# Side-chain replacements in a nanobody designed against Immunity protein 8

A loop tryptophan marked one edge of the site addressed on Immunity protein 8, from Bacteroidota. Beyond it lay strands rich in aromatic residues and a helical patch. All structures and binding effects described here were computed, and none was measured.

Target sequence, possibly one domain of the protein: MIPEIFKQDTNLDILVFGFDVNVNYVYNWPSKRIDEKEPTVVHLEFRSDSQIIPGTGYRSHFLFSAFLTRCGYGSIQELAVALGEHLAIENGYEPPQAEQQLSLF

Starting nanobody: QVQLVESGGGLVQPGGSLRLSCAASGFTFSYFDMGWYRQAPGKQRELVARFFSNGRTYYADSVKGRFTISGDNAKNTVYLQMNSLKPEDTAVYYCNALGPNPDNPFGNLEYWGQGTQVTVSS

Predicted complex (target, then binder):
């Protein structure tokens, strides 16, 4: 059900709206589950010195792994970029390109 | 019902020590990152330390070497040992829990305690 490409631990350097972001991805968090009935959780740690992650430059993100069965991403990198963009927008980042072109017309 | 209850704050002289506790209830503790934030009057709340469920830790540069975060999964409690306290550490300290949102994979559930005052005065 969950694609095998997501069933690994890895560290990535990605671009979120053009800013460098480091991501640590852990598939089965915590790795020592207490109860098999508990859902598997994915943990991502986003780190950047840029404005894309305001405050300390660090953001933790958790998701239940069941969502990976239908997420439509072909890689951990694609997933991480999508989550990073969502987090940036949620924290008030406004992507510049579309607004700038609209204002010229 | 989710609760985070901080304790252990108080008044201490510079160079002194305090140990903060945060007792958690109402969620699956093993799936959450725990942390301590602080807020001085007129300032934004800032991250002090995090305790990840795998036992890894993170510290802000301003507290490295002086503060230690630890957890006790059996008691659903996270601790912040604060040594070599400075007047600049004066703030309300908040416990924080961050974990998965069952309804939104792009969102997290985030919980905050009511805060405990730490005052470091000469």
């Amino acid at each position: 059900m969950i694609p095998e490409i997501f069933k690994q631990d890895t560290n990535l350097d990605i671009l979120v709206f053009g800013f460098d972001v480091n991501v640590n991805y852990v598939y089965n968090w915590p790795s020592k589950r207490i109860d098999e009935k508990e859902p598997t959780v994915v943990h991502l740690e986003f780190r950047s010195d840029s404005q894309i992650i305001p405050g300390t430059g660090y953001r933790s993100h958790f998701l239940f792994s069941a969502f990976l069965t239908r997420c439509g991403y072909g890689s951990i990198q694609e997933l991480a970029v999508a989550l990073g963009e969502h987090l940036a927008i949620e924290n008030g980042y406004e992507p510049p390109q579309a607004e700038q072109q609209l204002s010229l017309f | 019902q989710v609760q985070l209850v901080e304790s252990g704050g108080g008044l201490v002289q510079p160079g002194g020590s305090l140990r903060l506790s945060c007792a958690a209830s109402g969620f699956t503790f093993s799936y959450f990152d725990m942390g301590w934030y602080r807020q001085a009057p007129g300032k934004q709340r800032e991250l002090v330390a995090r305790f990840f469920s795998n036992g890894r830790t993170y510290y802000a540069d301003s507290v490295k070497g002086r503060f230690t975060i630890s957890g006790d999964n059996a008691k659903n409690t996270v601790y912040l040992q604060m040594n070599s306290l400075k007047p600049e550490d004066t703030a309300v300290y908040y416990c924080n829990a961050l974990g998965p949102n069952p309804d939104n994979p792009f969102g997290n559930l985030e919980y905050w305690g009511q805060g405990t005052q730490v005052t470091v005065s000469s």

Residues were numbered sequentially along each chain, without an antibody numbering scheme. Every replacement was made in the binder, and each mutant was compared with the best design so far.

## 1. F52->Y

The CDR2 replacement F52->Y was about level with the starting design by the score. Both rings rested against target Y58, and the added hydroxyl found no evident partner. F52 was retained.

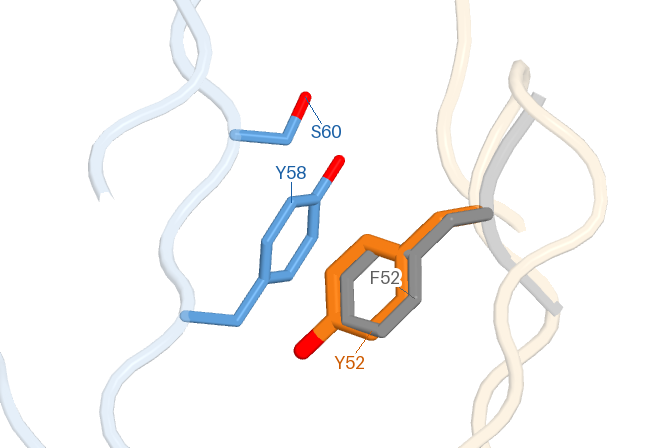
F52->Y near target Y58 and S60, with the old binder overlaid on the new pose; close-ups show old side chains in gray, new ones in orange and target residues in blue. These views use one predicted model apiece and draw its polar contacts as dashes; some don't hold up in repeat predictions, and the text doesn't count them.

## 2. P105->Y

P105->Y, in CDR3, was predicted to weaken binding greatly and was discarded. The proline had lain against target F67 while its backbone hydrogen-bonded to target H61. The mutant could not be placed confidently, perhaps because tyrosine was too bulky or relaxed the loop's shape.

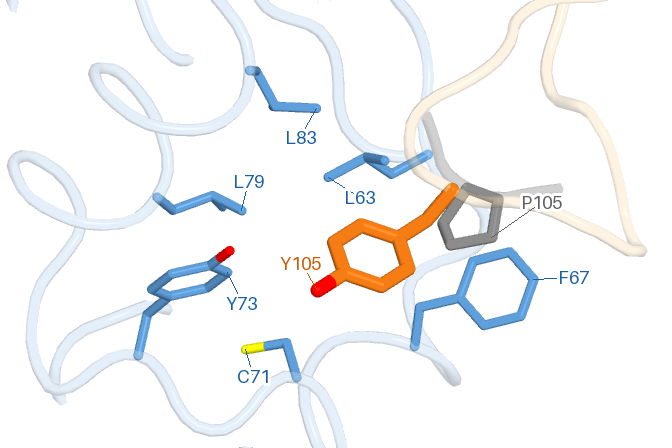
P105->Y with target L63, F67, Y73 and L83.

## 3. D33->Y

Predicted binding changed little with D33->Y in CDR1. Tyrosine kept the contact with target F62 but gave up the hydrogen bond to target S60. Binder S53 and N54 lost hold of target W29, while binder N54 and N108 gained packing on target P30 and F62, respectively. These changes may have canceled out, and D33 stayed.

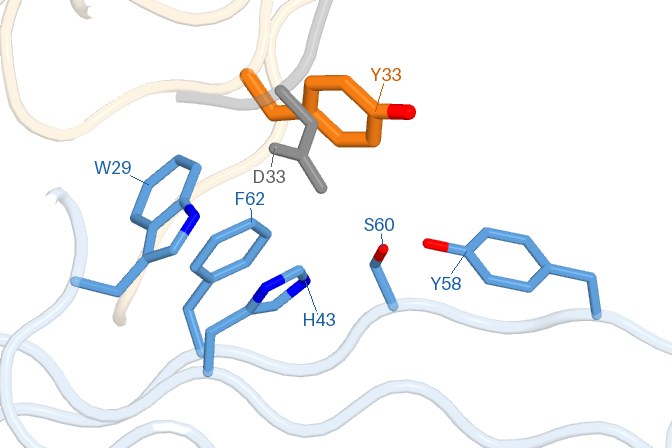
D33->Y with target W29, H43, S60 and F62.

## 4. L98->N

The CDR3 mutant L98->N was superior by the score and became the best design so far. Leucine had packed against target S60, whereas asparagine only grazed target F62. The benefit was probably indirect: binder R56 formed a salt bridge with target E45, and binder N108 shifted its packing from target H61 to F62.

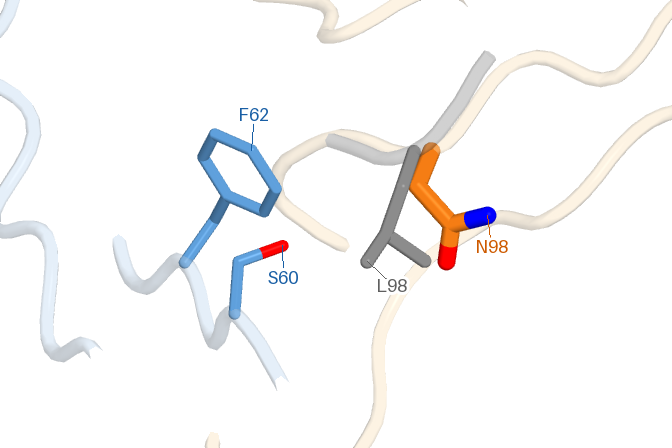
L98->N beside target S60 and F62.

## 5. Y31->N, R50->V, N54->F and N101->G

Together, Y31->N in CDR1, R50->V and N54->F in CDR2, and N101->G in CDR3 were far inferior by the score, and none was kept. Binder Y31 had hydrogen-bonded to target E38 and the P39 backbone and packed against both residues and V41. Binder N54 had leaned on target W29, while R50 and N101 made little or no contact. No reliable pose emerged, and no single replacement could be blamed.

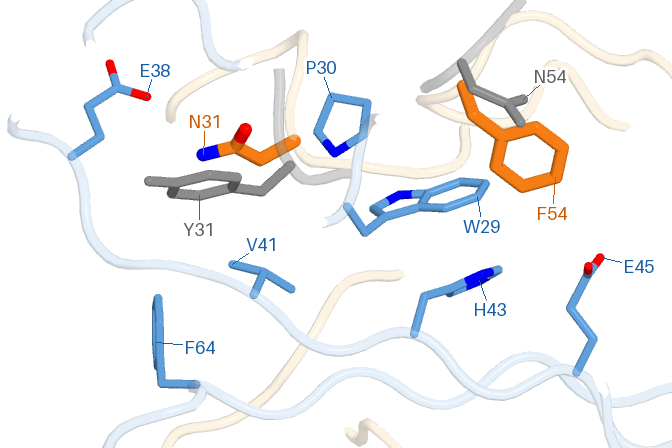
Y31->N and N54->F, overlaid on the earlier design's pose, near target W29, E38 and V41.

## 6. P105->R

A large predicted weakening of binding followed P105->R, so proline remained. As with tyrosine, the model found no convincing pose to replace the one that engaged target H61 and F67. A long, charged side chain presumably suited this hydrophobic spot poorly.

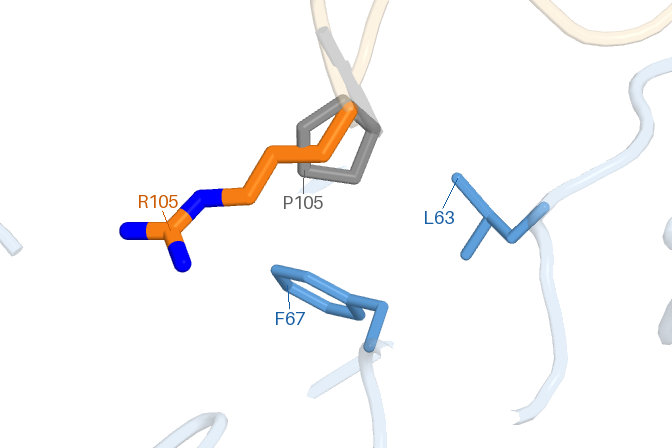
P105->R next to target L63 and F67.

## 7. Y31->E and F106->Y

Pairing Y31->E with the CDR3 replacement F106->Y gave a mutant far inferior by the score, which was dropped. Binder F106 had nestled among target Y73, A82, L83 and H86, and the mutant's placement was uncertain. Glutamate might have been repelled by target E38, or the new hydroxyl poorly accommodated among the helical residues; the two effects were not separated.

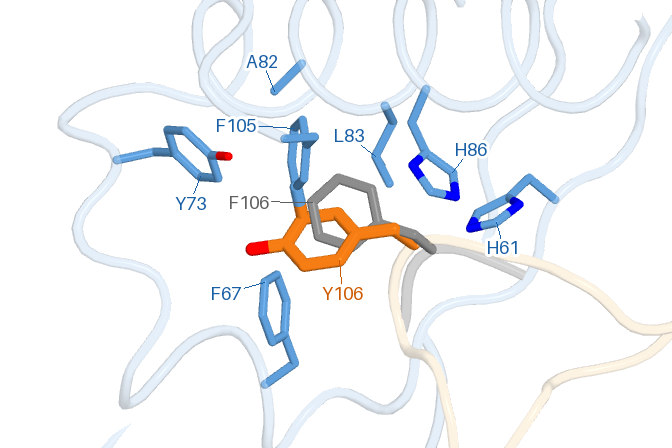
F106->Y among target F67, Y73, A82, L83 and H86.

## 8. S30->H and G107->R

S30->H in CDR1 and G107->R in CDR3 were jointly predicted to strengthen binding, and both were carried forward. The original small residues had only brushed the target. Binder H30 now hydrogen-bonded to target E38, and binder R107 lay along target E90 and formed a salt bridge with it. Binder D33 also gained a hydrogen bond to target H43. Reaching the two acidic side chains plausibly helped, although neither replacement was tested alone.

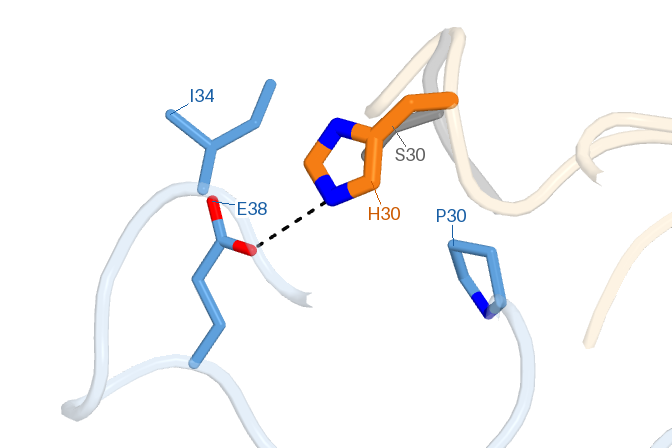
S30->H near target P30, I34 and E38.

## 9. H30->F

By the score, H30->F made no appreciable difference, and histidine was kept. Phenylalanine traded the hydrogen bond to target E38 for packing on target P30. Binder Y31 stopped packing against target P39, and binder D33 lost its bond to target H43. Nonpolar contact apparently could stand in for polar contact here.

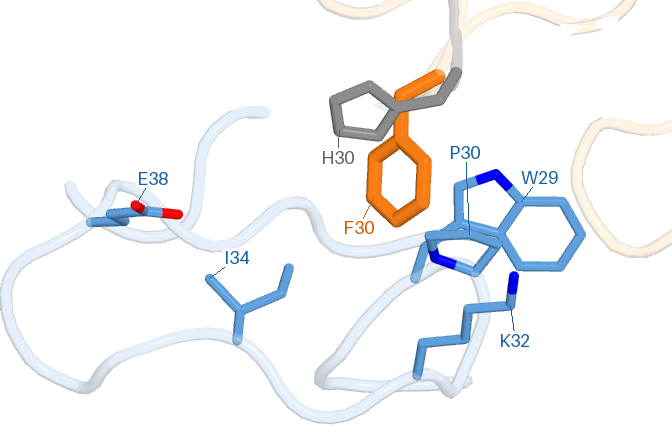
H30->F with target W29, P30 and E38.

## 10. R56->K and N108->W

Combining R56->K in CDR2 with N108->W in CDR3 was predicted to weaken binding severely, and the pair was rejected. Binder R56 had paired with target E45, and binder N108 had hydrogen-bonded to the backbone of target S60 and F62. No dependable pose was obtained. Lysine preserved the charge, so losing the compact amide seemed the likelier cause, though this was not isolated.

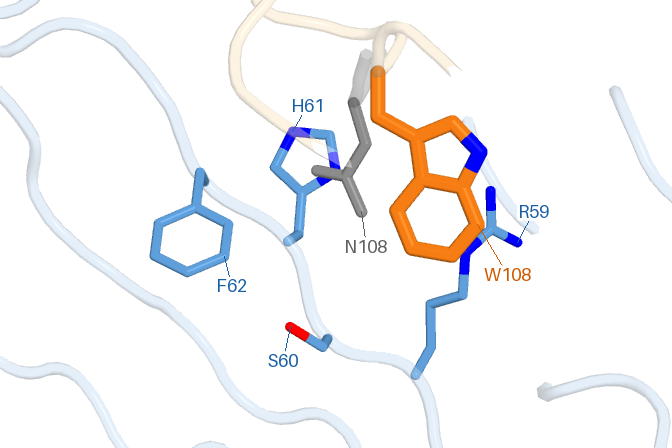
N108->W along target R59, S60, H61 and F62.

## 11. D33->P

The D33->P mutant was far inferior by the score and was set aside. Proline still touched target F62 but could not make aspartate's hydrogen bonds to target H43 and S60. Binder F52, S53 and N108 also lost contacts with target Y58, W29 and F62, respectively. Since tyrosine had been tolerated without the S60 bond, proline's backbone constraint may have been the greater problem.

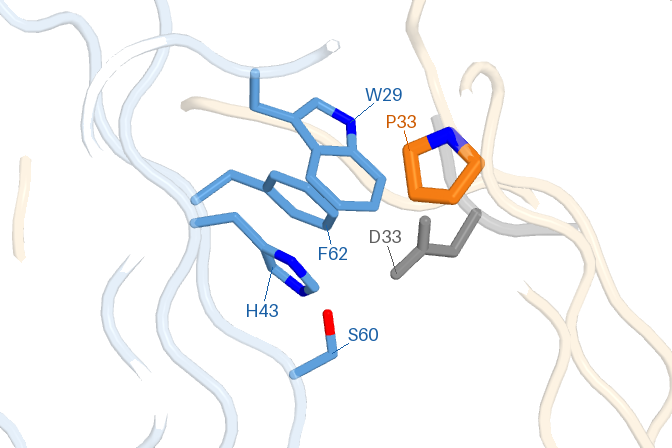
D33->P with target W29, H43, S60 and F62.

## 12. N54->D

N54->D was predicted to strengthen binding, making this mutant the best design so far. Aspartate packed against target W29 just as asparagine had. Binder D33 lost its bond to target H43, and binder F52 lost a contact with target W29. The contacts did not explain the gain.

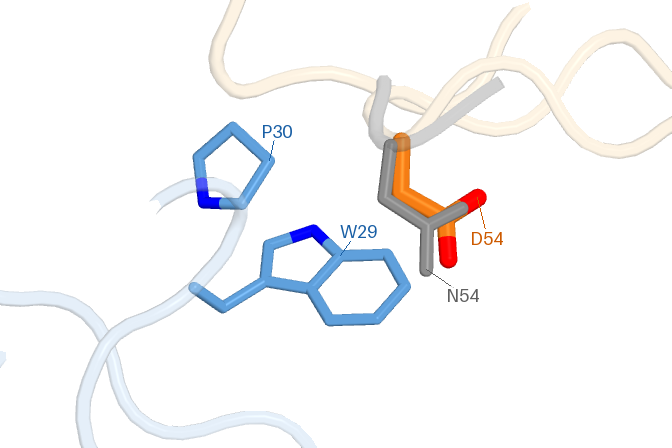
N54->D beside target W29 and P30.

## 13. F52->D, G99->A, P105->V and F106->W

F52->D and the CDR3 replacements G99->A, P105->V and F106->W were collectively inferior by the score and were not adopted. Binder V105 kept the backbone bond to target H61 and packed on L63 and F67. Binder W106 reached target F67 and Y73 as well as the earlier partners, but lacked the backbone bond to H86. Binder D52 left target Y58 for W29, and A99 remained marginal. Binder H30, Y31 and S53 each lost a hydrogen bond, which may have outweighed the added packing.

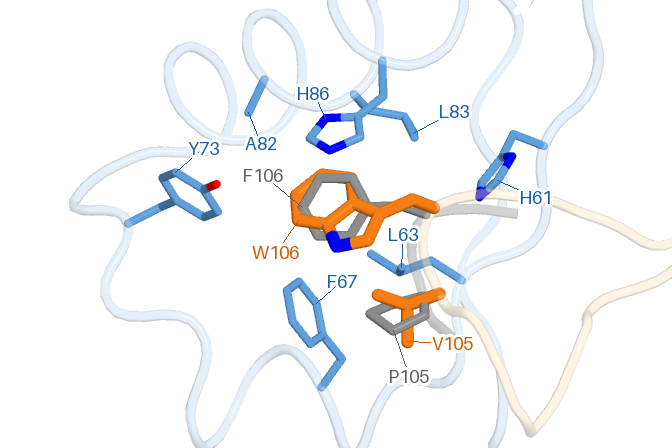
F106->W and P105->V with target H61, L63, F67, Y73 and H86.

## 14. Y31->H

On its own, Y31->H was predicted to weaken binding substantially, and tyrosine stayed. Histidine kept contact with target V41 and reached T40, but lost the packing on P30 and the bond to the P39 backbone. The pose shifted, and binder H30, S53 and N108 lost interactions with target E38, W29 and F62, respectively. In this setting, tyrosine seemed to help hold the binder in position.

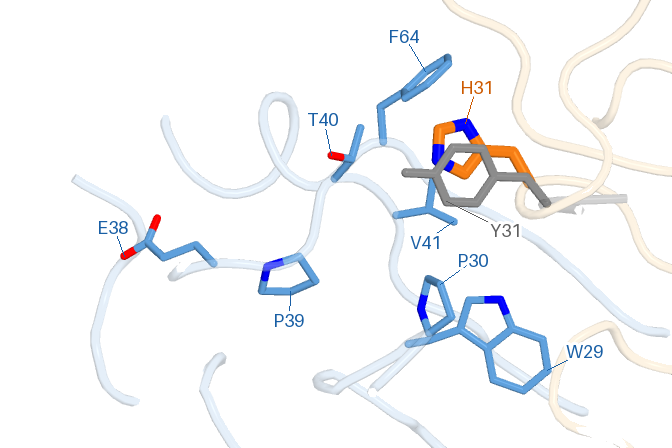
Y31->H near target P30, P39, T40 and V41.

## 15. Y31->L

Y31->L proved inferior by the score and was not retained. Leucine gave up tyrosine's contacts with target P30, P39 and V41 and merely skimmed F64. Binder F52 regained contact with target W29, but binder P100 lost target L63. Hydrophobicity alone appeared insufficient at this position.

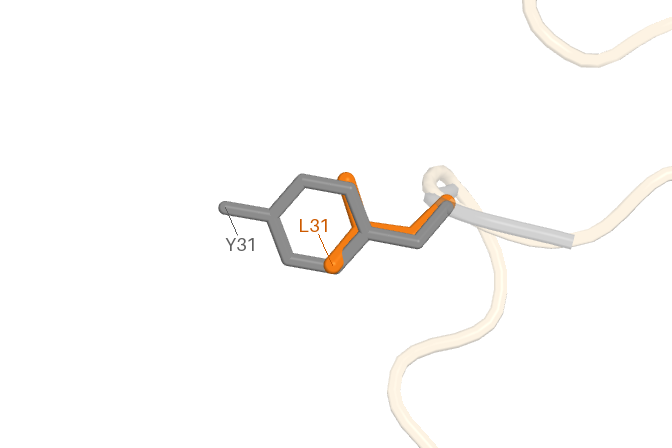
Y31->L, with the old binder overlaid on the new pose and no target residue close enough to draw.

## 16. Y31->H, F52->M, S53->G and L109->A

The combination of Y31->H, F52->M, S53->G in CDR2 and L109->A in CDR3 was superior by the score, and all four were carried forward. Binder H31 packed only on target V41, while its neighbor H30 picked up target P30. Binder M52 took over the contact with target Y58, G53 gave up serine's hydrogen bond to target W29, and position 109 stayed out of contact. The other replacements may have let the loops accommodate the histidine that had fared poorly alone, but none could be credited individually.

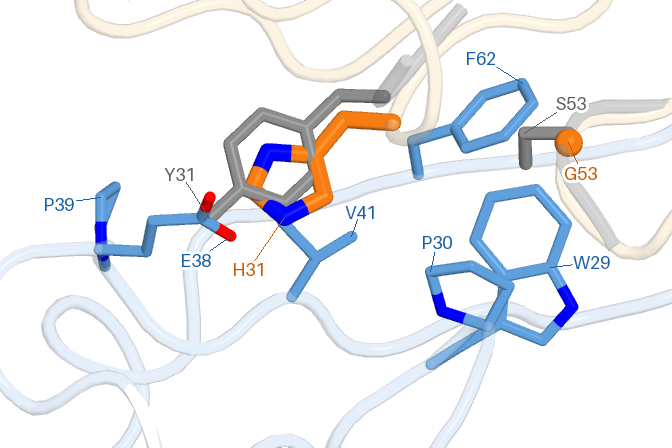
Y31->H and S53->G with target W29, P30, E38 and V41.

## 17. R56->Y

With R56->Y, binding was predicted to weaken sharply, so arginine was retained. It had formed a salt bridge with target E45 despite the like charge of nearby target R47, whereas tyrosine made no lasting contact. The pose moved, and binder D54 and R107 stopped packing against target W29 and E90, respectively. The salt bridge had probably helped orient the binder.

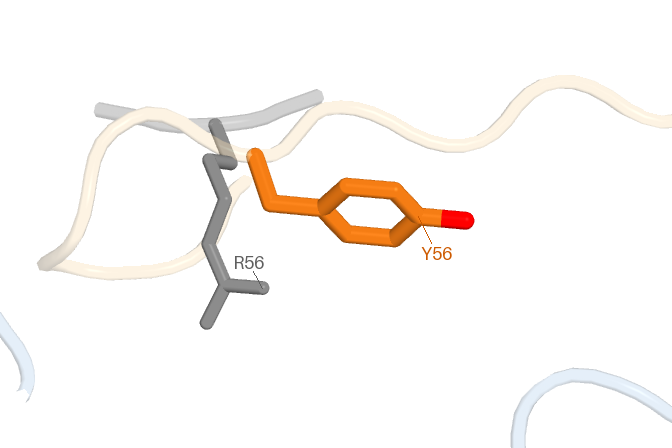
R56->Y, with the old binder overlaid on the new pose and no target residue near enough to show.

## What the predictions favored

Mutant 16 was the best overall, far superior to the start by the score and with a confidently predicted interface. It carried S30->H, Y31->H, F52->M, S53->G, N54->D, L98->N, G107->R and L109->A.

Final nanobody: QVQLVESGGGLVQPGGSLRLSCAASGFTFHHFDMGWYRQAPGKQRELVARFMGDGRTYYADSVKGRFTISGDNAKNTVYLQMNSLKPEDTAVYYCNANGPNPDNPFRNAEYWGQGTQVTVSS

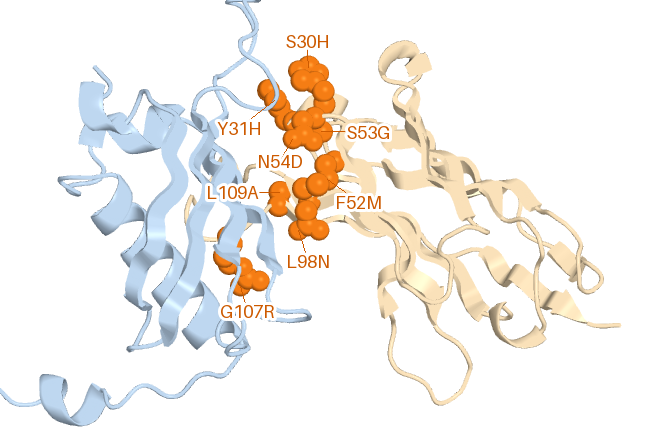
The final complex, with the target in pale blue, the binder in pale orange and side chains that differ from the start as orange spheres.

The predictions favored a hydrophobic CDR3 core: binder P100 and P102 on the target patch of V41, F62, L63 and F64, compact P105 against target F67, and F106 against target A82, L83 and H86. The small amide of binder N108 tied this loop to the backbone of target S60 and F62, while the polar N98 was preferred to leucine.

Around that core, the models favored arginines at binder positions 56 and 107, facing target E45 and E90, and aspartates at 33 and 54, beside target S60 and W29. Binder position 30 accepted histidine or phenylalanine, and position 52 an aromatic ring or methionine against target Y58. Position 31 favored tyrosine near target V41, with histidine succeeding only alongside other replacements.

The predictions argued against tyrosine or arginine at binder position 105, proline at 33, leucine at 31 and tyrosine at 56. Glutamate at 31, tyrosine at 106 and tryptophan at 108 were also suspect, although each was tested only in combination.